User: The target is a winged helix-turn-helix domain-containing protein from Halobacteriales, possibly just one domain of it: MDRQSAHWMKREDERILEFLEEEGLSTASLISREVFESVSMGHVRERLHMLAGAELVGSLTTDRTHWELTQAGQRYLDGDLDAENQPRPRLGRVLRND

The starting minibinder is: MKKELKKLRREIVLIFIKVKKENRPITERDRREVQKLVKTREALKLLREFLSRVRADMSDDEKQDLLHDFMKALKKLKKKEKKQ

Folding the sequences together gives this model.
């Protein structure tokens, strides 16, 4: 089974998605501590927002503290979904010359 | 087993969110709703011990950590029960 990642995805994203598949609803703090030795909670939160922009994860609450896989996220892990075809995270967010 | 454990975890988190939004302690009704999701006396004992440790002044991270420890203990218990 080969997963079809998008160009914007990082290696941490695979680990985050796999943790959510195994454990279910989790916080960025828990993921940072349980999955990584040196990746900060802030970095994990950034990756979660990127993954949410592609609809691979979702936040249960409006304050975006508890995260879980979407159906698309599960299909990505199963090799049944090409992440490049998902909505592009940060698409149209800020179009500056920076 | 994973699906059922993830459902239990999700329901407990929903209670945490509801209790926080309503600014109230966990009630006996809340406990009964989650207790229906476990099937054995030993699982129920673990669940009750976990729920008794949850305090209203805990941060979201502290509650999630406590929940994760409980879920790990429950997972180990269920594996032991299957081998017996």
């Amino acid at each position: 089974m080969d997963r079809q990642s998008a160009h914007w995805m990082k290696r941490e994203d695979e680990r985050i998605l796999e943790f959510l598949e195994e454990e279910g609803l989790s916080t960025a703090s828990l993921i940072s501590r349980e999955v990584f030795e040196s990746v900060s909670m802030g970095h994990v939160r950034e990756r979660l927002h990127m993954l949410a922009g592609a609809e691979l994860v979702g936040s249960l609450t409006t304050d975006r503290t508890h995260w879980e896989l979407t159906q698309a996220g599960q299909r990505y892990l199963d090799g049944d979904l090409d992440a490049e075809n998902q909505p592009r995270p940060r698409l149209g967010r800020v179009l500056r010359n920076d | 087993m994973k699906k059922e454990l993830k459902k239990l975890r999700r329901e407990i988190v929903l209670i945490f969110i509801k209790v926080k939004k309503e600014n109230r302690p966990i009630t006996e009704r809340d406990r009964r709703e989650v207790q229906k999701l476990v099937k054995t006396r030993e699982a129920l004992k673990l669940l009750r011990e976990f729920l008794s440790r949850v305090r209203a002044d805990m941060s979201d991270d502290e509650k999630q950590d406590l929940l994760h420890d409980f879920m790990k203990a429950l997972k180990k218990l269920k594996k032991k029960e299957k081998k017996q």

Where do they meet?

Model: Binder helix 1 runs past the target's Glu21 to Leu25, Leu60, Thr61 and His66, while helix 4 faces the target's Thr27, Leu30, Arg33 and Glu34. All structures and binding outcomes here are predictions, with no measurements behind them.

User: Can the binder mutation H68F be regarded as beneficial?

Model: No, it is predicted to be inconsequential. On helix 4, phenylalanine keeps histidine's contacts with target Glu23, Leu30 and Glu34 and adds Phe19, so either ring seems to fit. His68 stays.

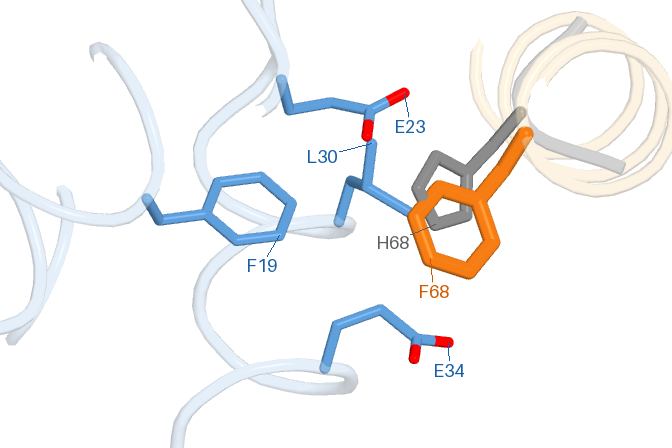
H68F beside target Phe19, Glu23, Leu30 and Glu34, with the old side chain gray, the new one orange and target residues blue. Throughout, dashed lines are the polar contacts of just the one model drawn; the text goes by what most predictions agree on, which may be fewer bonds.

User: Could L14R cost the binder some grip?

Model: Yes, the predicted grip loosens sharply. Leu14, on helix 1, rests against target Leu60, whereas the arginine candidate has no reliable pose. A charge probably suits this greasy spot poorly, and Leu14 stays.

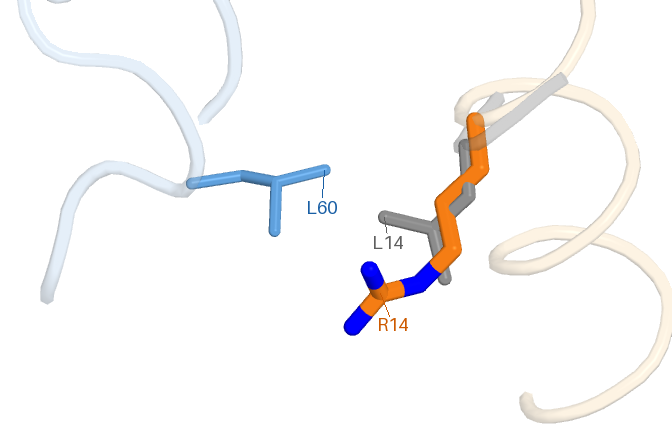
L14R with target Leu60.

User: Tell me if I17L compromises binding.

Model: It doesn't; it strengthens predicted binding, giving the best design so far. The contacts don't explain why. Isoleucine sits against target Leu60 and Thr61, leucine only grazes them and His66, and binder Arg9 loses its hydrogen bond to the target's Leu25 backbone.

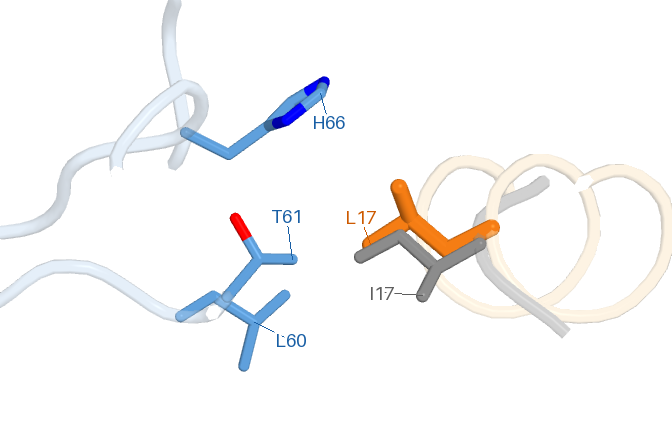
I17L with target Leu60, Thr61 and His66.

User: Suppose I introduce V13A. What happens?

Model: Predicted binding stays put. Valine, on helix 1, touches target Leu25 and His66, while alanine just brushes Leu25, suggesting that this packing is dispensable here. Val13 remains.

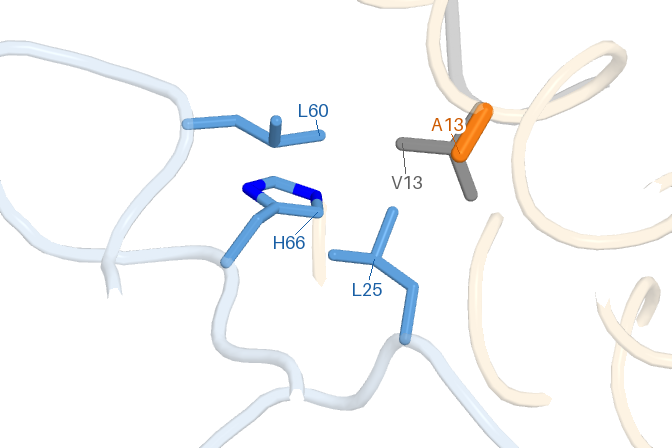
V13A with target Leu25, Leu60 and His66.

User: Do L17V, H68F and A73K make the binder stickier?

Model: No, far less sticky in the model, so all are dropped. Val17 settles against target Thr61, Phe68 adds target Phe19, and position 73 makes no lasting contact either way. Binder Lys2 and Lys6 lose packing against target Glu22 and Glu23, but no single mutation can be blamed.

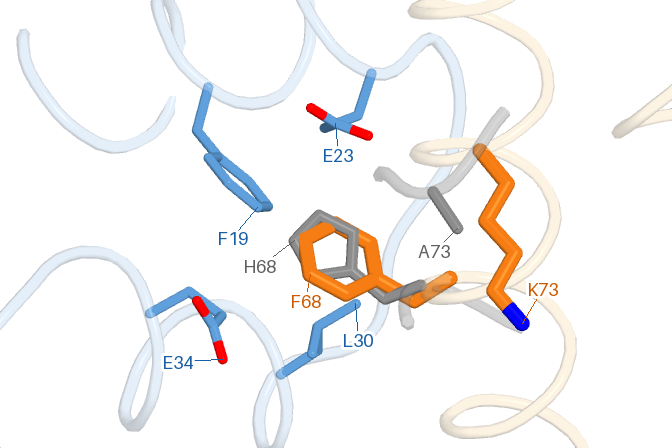
H68F and A73K with target Phe19, Glu23, Leu30 and Glu34.

User: Is the effect of L17V with Q64F on affinity positive, negative or null?

Model: Positive, as computed, making this the best design so far. Val17 again meets target Thr61. On helix 4, Gln64 hydrogen-bonds to the target's Leu25 backbone and touches Thr27 and Leu30; phenylalanine gives up that bond but spreads across Ser26, Thr27, Leu30 and His66. Binder Arg9 trades its salt bridge with target Glu23 for hydrogen bonds to Leu25 and Ser26. The broad ring plausibly helps, though neither mutation is tested alone.

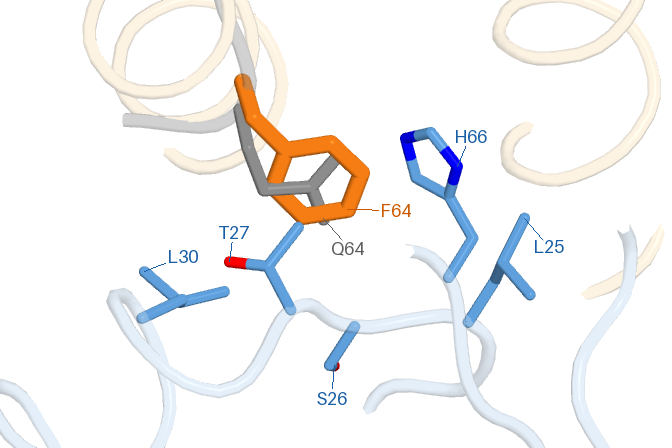
Q64F with target Leu25, Ser26, Thr27, Leu30 and His66.

User: Are R9Q, H68F and K75R beneficial together?

Model: No, they are predicted to be detrimental and are not kept. Gln9 preserves arginine's hydrogen bonds to the target's Glu23 and Leu25 backbone but loses Ser26. Phe68 adds target Phe19. Lys75, on helix 4, pairs with target Glu22 and Glu23, arginine only with Glu23. Binder Lys2 also loses its salt bridge to Glu22, so weaker charge pairing may contribute.

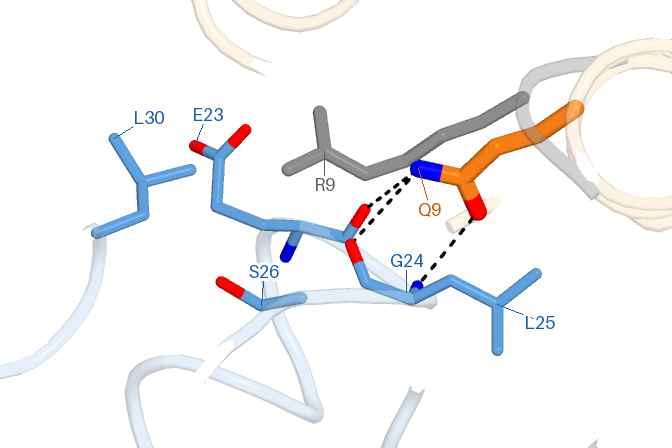
R9Q with target Glu23, Gly24, Leu25 and Ser26.

User: Could H68N loosen the grip?

Model: Yes, the modelled grip loosens greatly. Histidine lies against target Glu23, Leu30 and Glu34, while asparagine only skims the last two. Since phenylalanine is tolerated, this spot seems to need a ring's bulk. His68 stays.

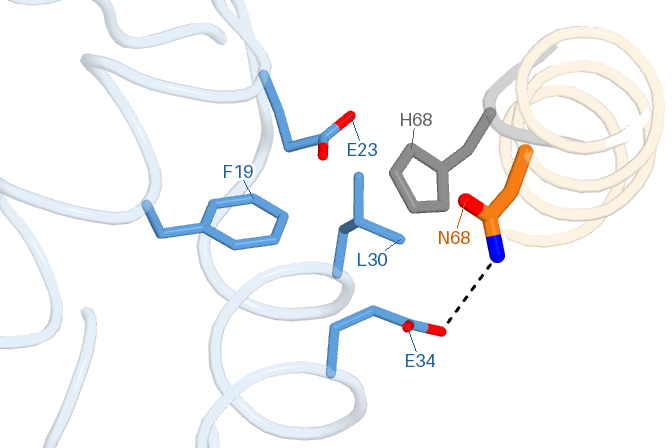
H68N with target Phe19, Glu23, Leu30 and Glu34.

User: Tell me if K6F, R9Q and D60E compromise binding.

Model: They don't; predicted binding strengthens, and this becomes the best design so far. Phe6, on helix 1, loses lysine's hydrogen bond to the target's Glu21 backbone but still covers Glu23 and Gly24. Gln9 keeps its backbone bonds, and Glu60, on helix 4, now grazes target Thr65 and His66. Elsewhere, binder Lys20 pairs with target Asp63, and binder Asp61 meets target Ser29. The credit belongs to the combination.

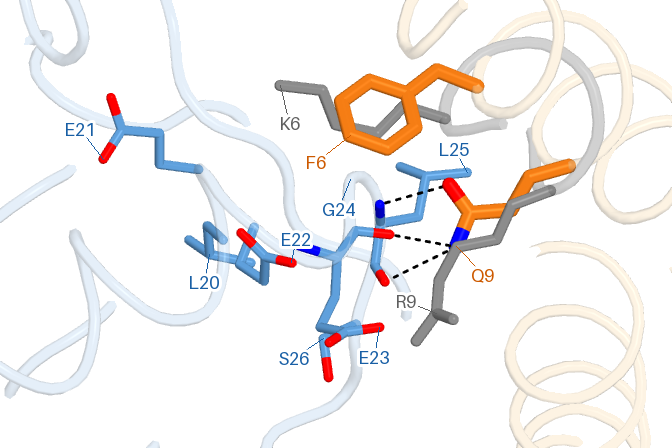
R9Q and K6F with target Glu21 to Ser26.

User: What happens if I introduce L8F, H68F and K75R?

Model: Predicted binding decreases steeply, so none is kept. Position 8 has no lasting target contact before or after, Phe68 adds target Phe19 and Glu34, and Arg75 keeps lysine's bridge to Glu23. The contacts made by binder Lys20 and Asp61 vanish, though that may not explain so large a drop.

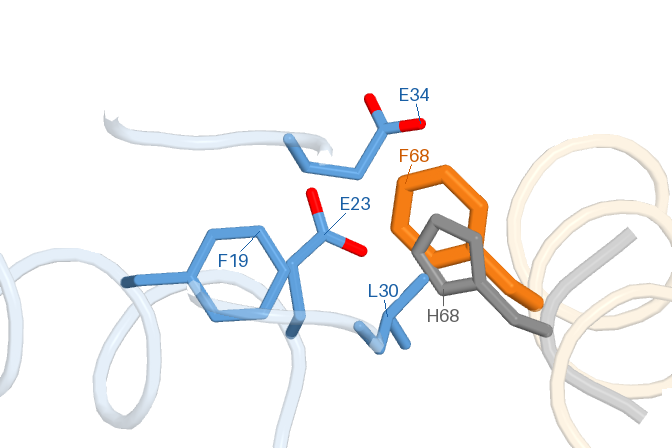
H68F with target Phe19, Glu23, Leu30 and Glu34.

User: Do R41E and H68F make it stickier?

Model: No, about equally sticky in the prediction, so neither is adopted. Position 41, on helix 3, stays clear of the target with either charge. Phe68 again reaches target Phe19 without evident benefit.

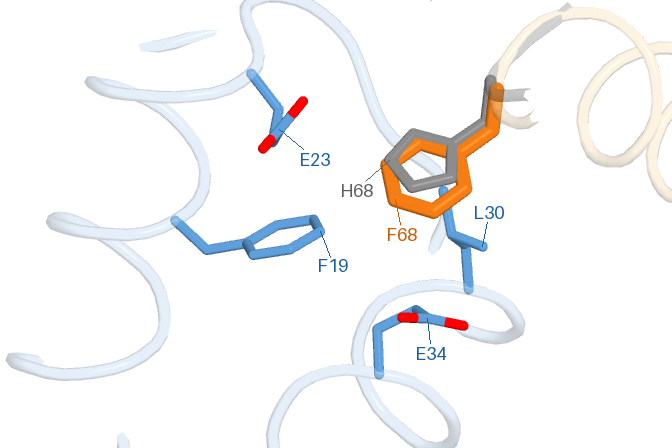
H68F with target Phe19, Glu23, Leu30 and Glu34.

User: Is the effect of F6K with L14I positive, negative or null?

Model: Negative, by prediction, and both are dropped. Lys6 loses phenylalanine's hold on target Glu23 and Gly24, and Ile14 loses leucine's on Leu60. Isoleucine branches nearer the backbone, which may shorten its reach, but either loss could matter.

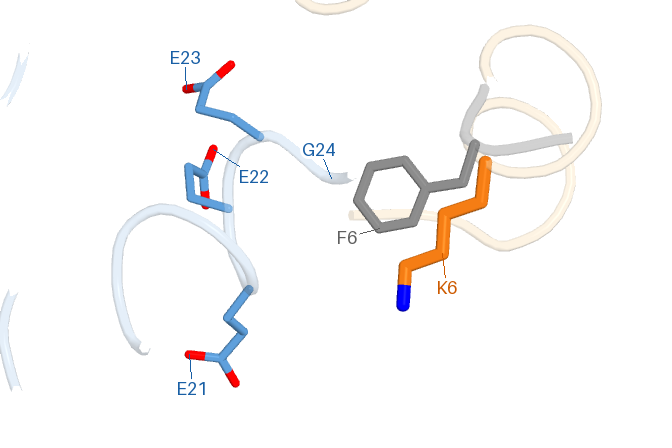
F6K with target Glu21 to Gly24.

User: Can K2Q with H68N be regarded as beneficial?

Model: No, the pair is predicted to be highly detrimental and is discarded. Gln2, on helix 1, exchanges lysine's salt bridge with target Glu22 for a hydrogen bond to the Glu21 backbone. Asn68 keeps target Leu30 but loses Glu23. H68N is damaging alone, so the role of K2Q is unclear.

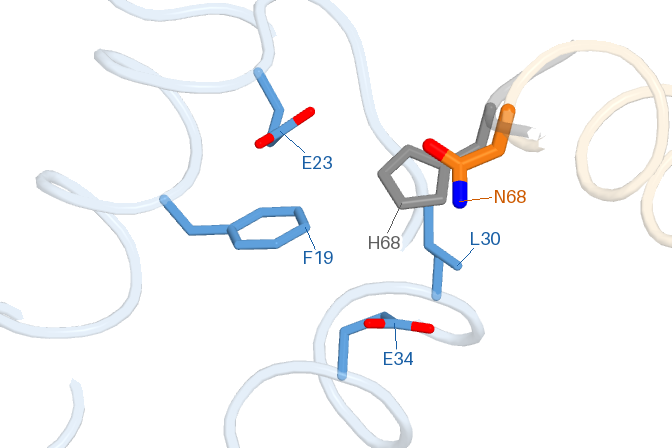
H68N with target Phe19, Glu23, Leu30 and Glu34.

User: Could K39G, H68F and K75R cost some grip?

Model: Yes, the computed grip loosens, so none carries forward. Loop position 39 has no lasting target contact either way, Phe68 adds target Phe19 and Glu34, and Arg75 still pairs with Glu23. Binder Lys20 loses target Asp63, and binder Phe64 loses target Leu25. K75R recurs in weaker candidates, but never alone, so it is only a suspect.

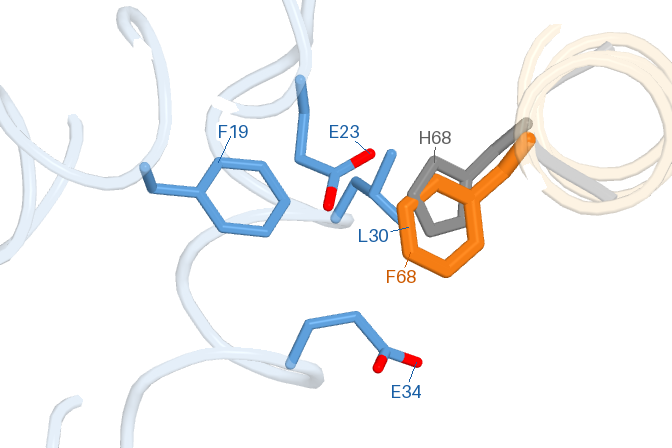
H68F with target Phe19, Glu23, Leu30 and Glu34.

User: Tell me if K7A compromises binding.

Model: No, predicted binding is intact. Neither side chain at this helix 1 position engages the target, which probably explains the indifference. Lys7 stays.

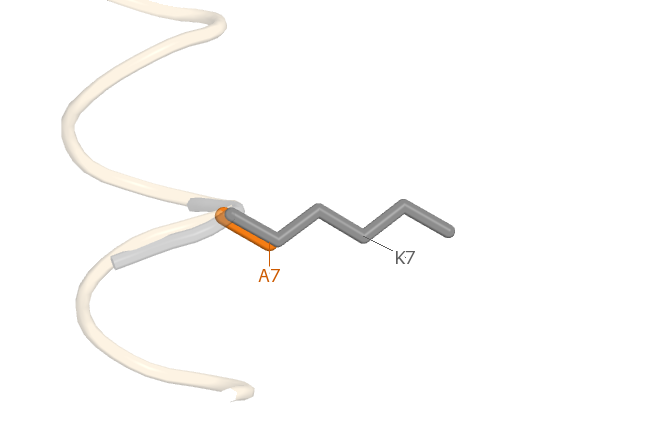
K7A, with no target residue near enough to be drawn.

User: And if I introduce Q9V?

Model: Predicted binding decreases. Valine still touches target Leu25, but its side chain cannot make glutamine's hydrogen bonds to the Glu23 and Leu25 backbone. Arginine makes them too, which suggests that a long hydrogen-bond donor belongs here. Gln9 stays.

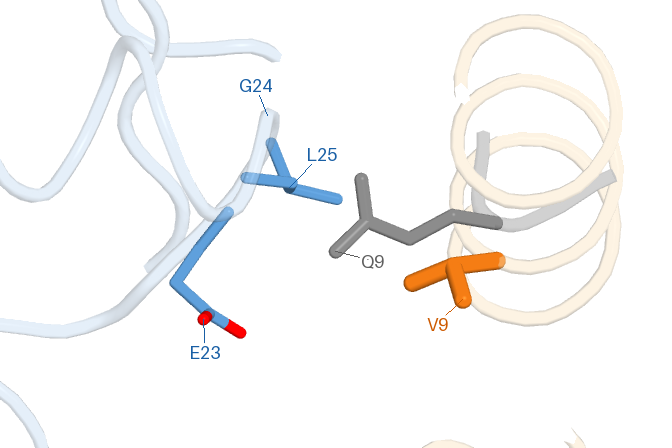
Q9V with target Glu23, Gly24 and Leu25.

User: Do L14Q, E60H and D61F make the binder stickier?

Model: No, it is predicted to be far less sticky, and all are dropped. His60 goes beyond glutamate's light touch to hydrogen-bond with target His66, and Phe61 leaves aspartate's partner, target Ser29, for Thr27 and Thr65. Polar Gln14 retains little of leucine's contact with target Leu60. That echoes L14R, although the cause isn't isolated.

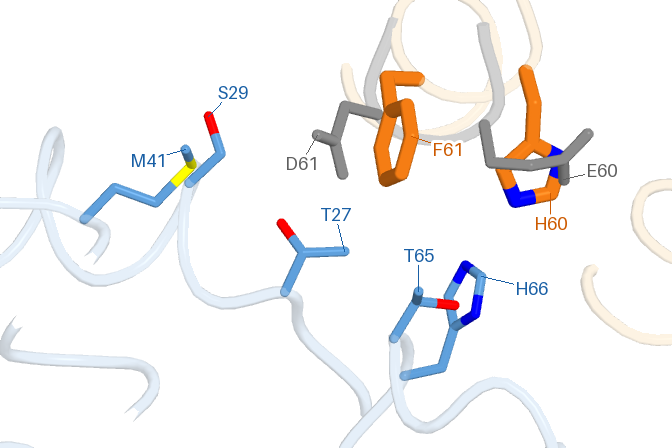
D61F and E60H with target Thr27, Ser29, Thr65 and His66.

User: Which design is best overall?

Model: The one carrying K6F, R9Q, I17V, D60E and Q64F. It has a confidently modelled interface and is predicted to bind far better than the start: MKKELFKLQREIVLIFVKVKKENRPITERDRREVQKLVKTREALKLLREFLSRVRADMSEDEKFDLLHDFMKALKKLKKKEKKQ

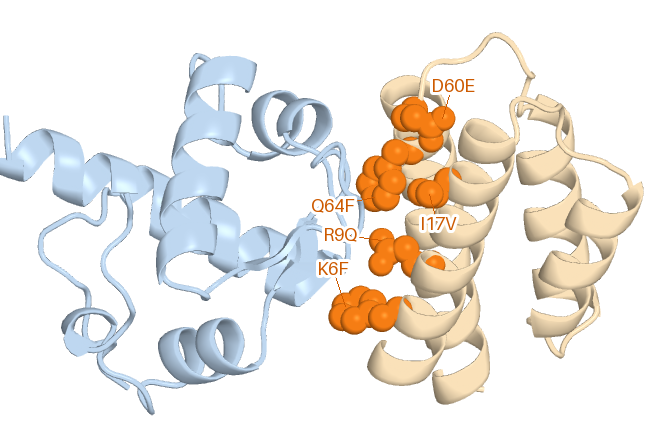
The final complex, with the target pale blue, the binder pale orange and the changed side chains as orange spheres.

User: What does this target want from a binder?

Model: The predictions favor leucine at binder position 14 against target Leu60, a long hydrogen-bond donor at 9 for the target's Glu23 and Leu25 backbone, and a ring at 68 over target Leu30. They also favor Phe6 by target Gly24, Val17 by Thr61 and Phe64 across Leu25 to Leu30, though these succeed only in combinations.

Around that core, binder Lys2, Arg10, Lys20, Asp65 and Lys75 form modelled salt bridges with target Glu22, Glu68, Asp63, Arg33 and Glu23, respectively, whose individual worth is untested. Binder positions 7 and 13 tolerate alanine. The predictions argue against arginine at 14, valine at 9 and asparagine at 68, and more tentatively against other replacements for Leu14 and arginine at 75.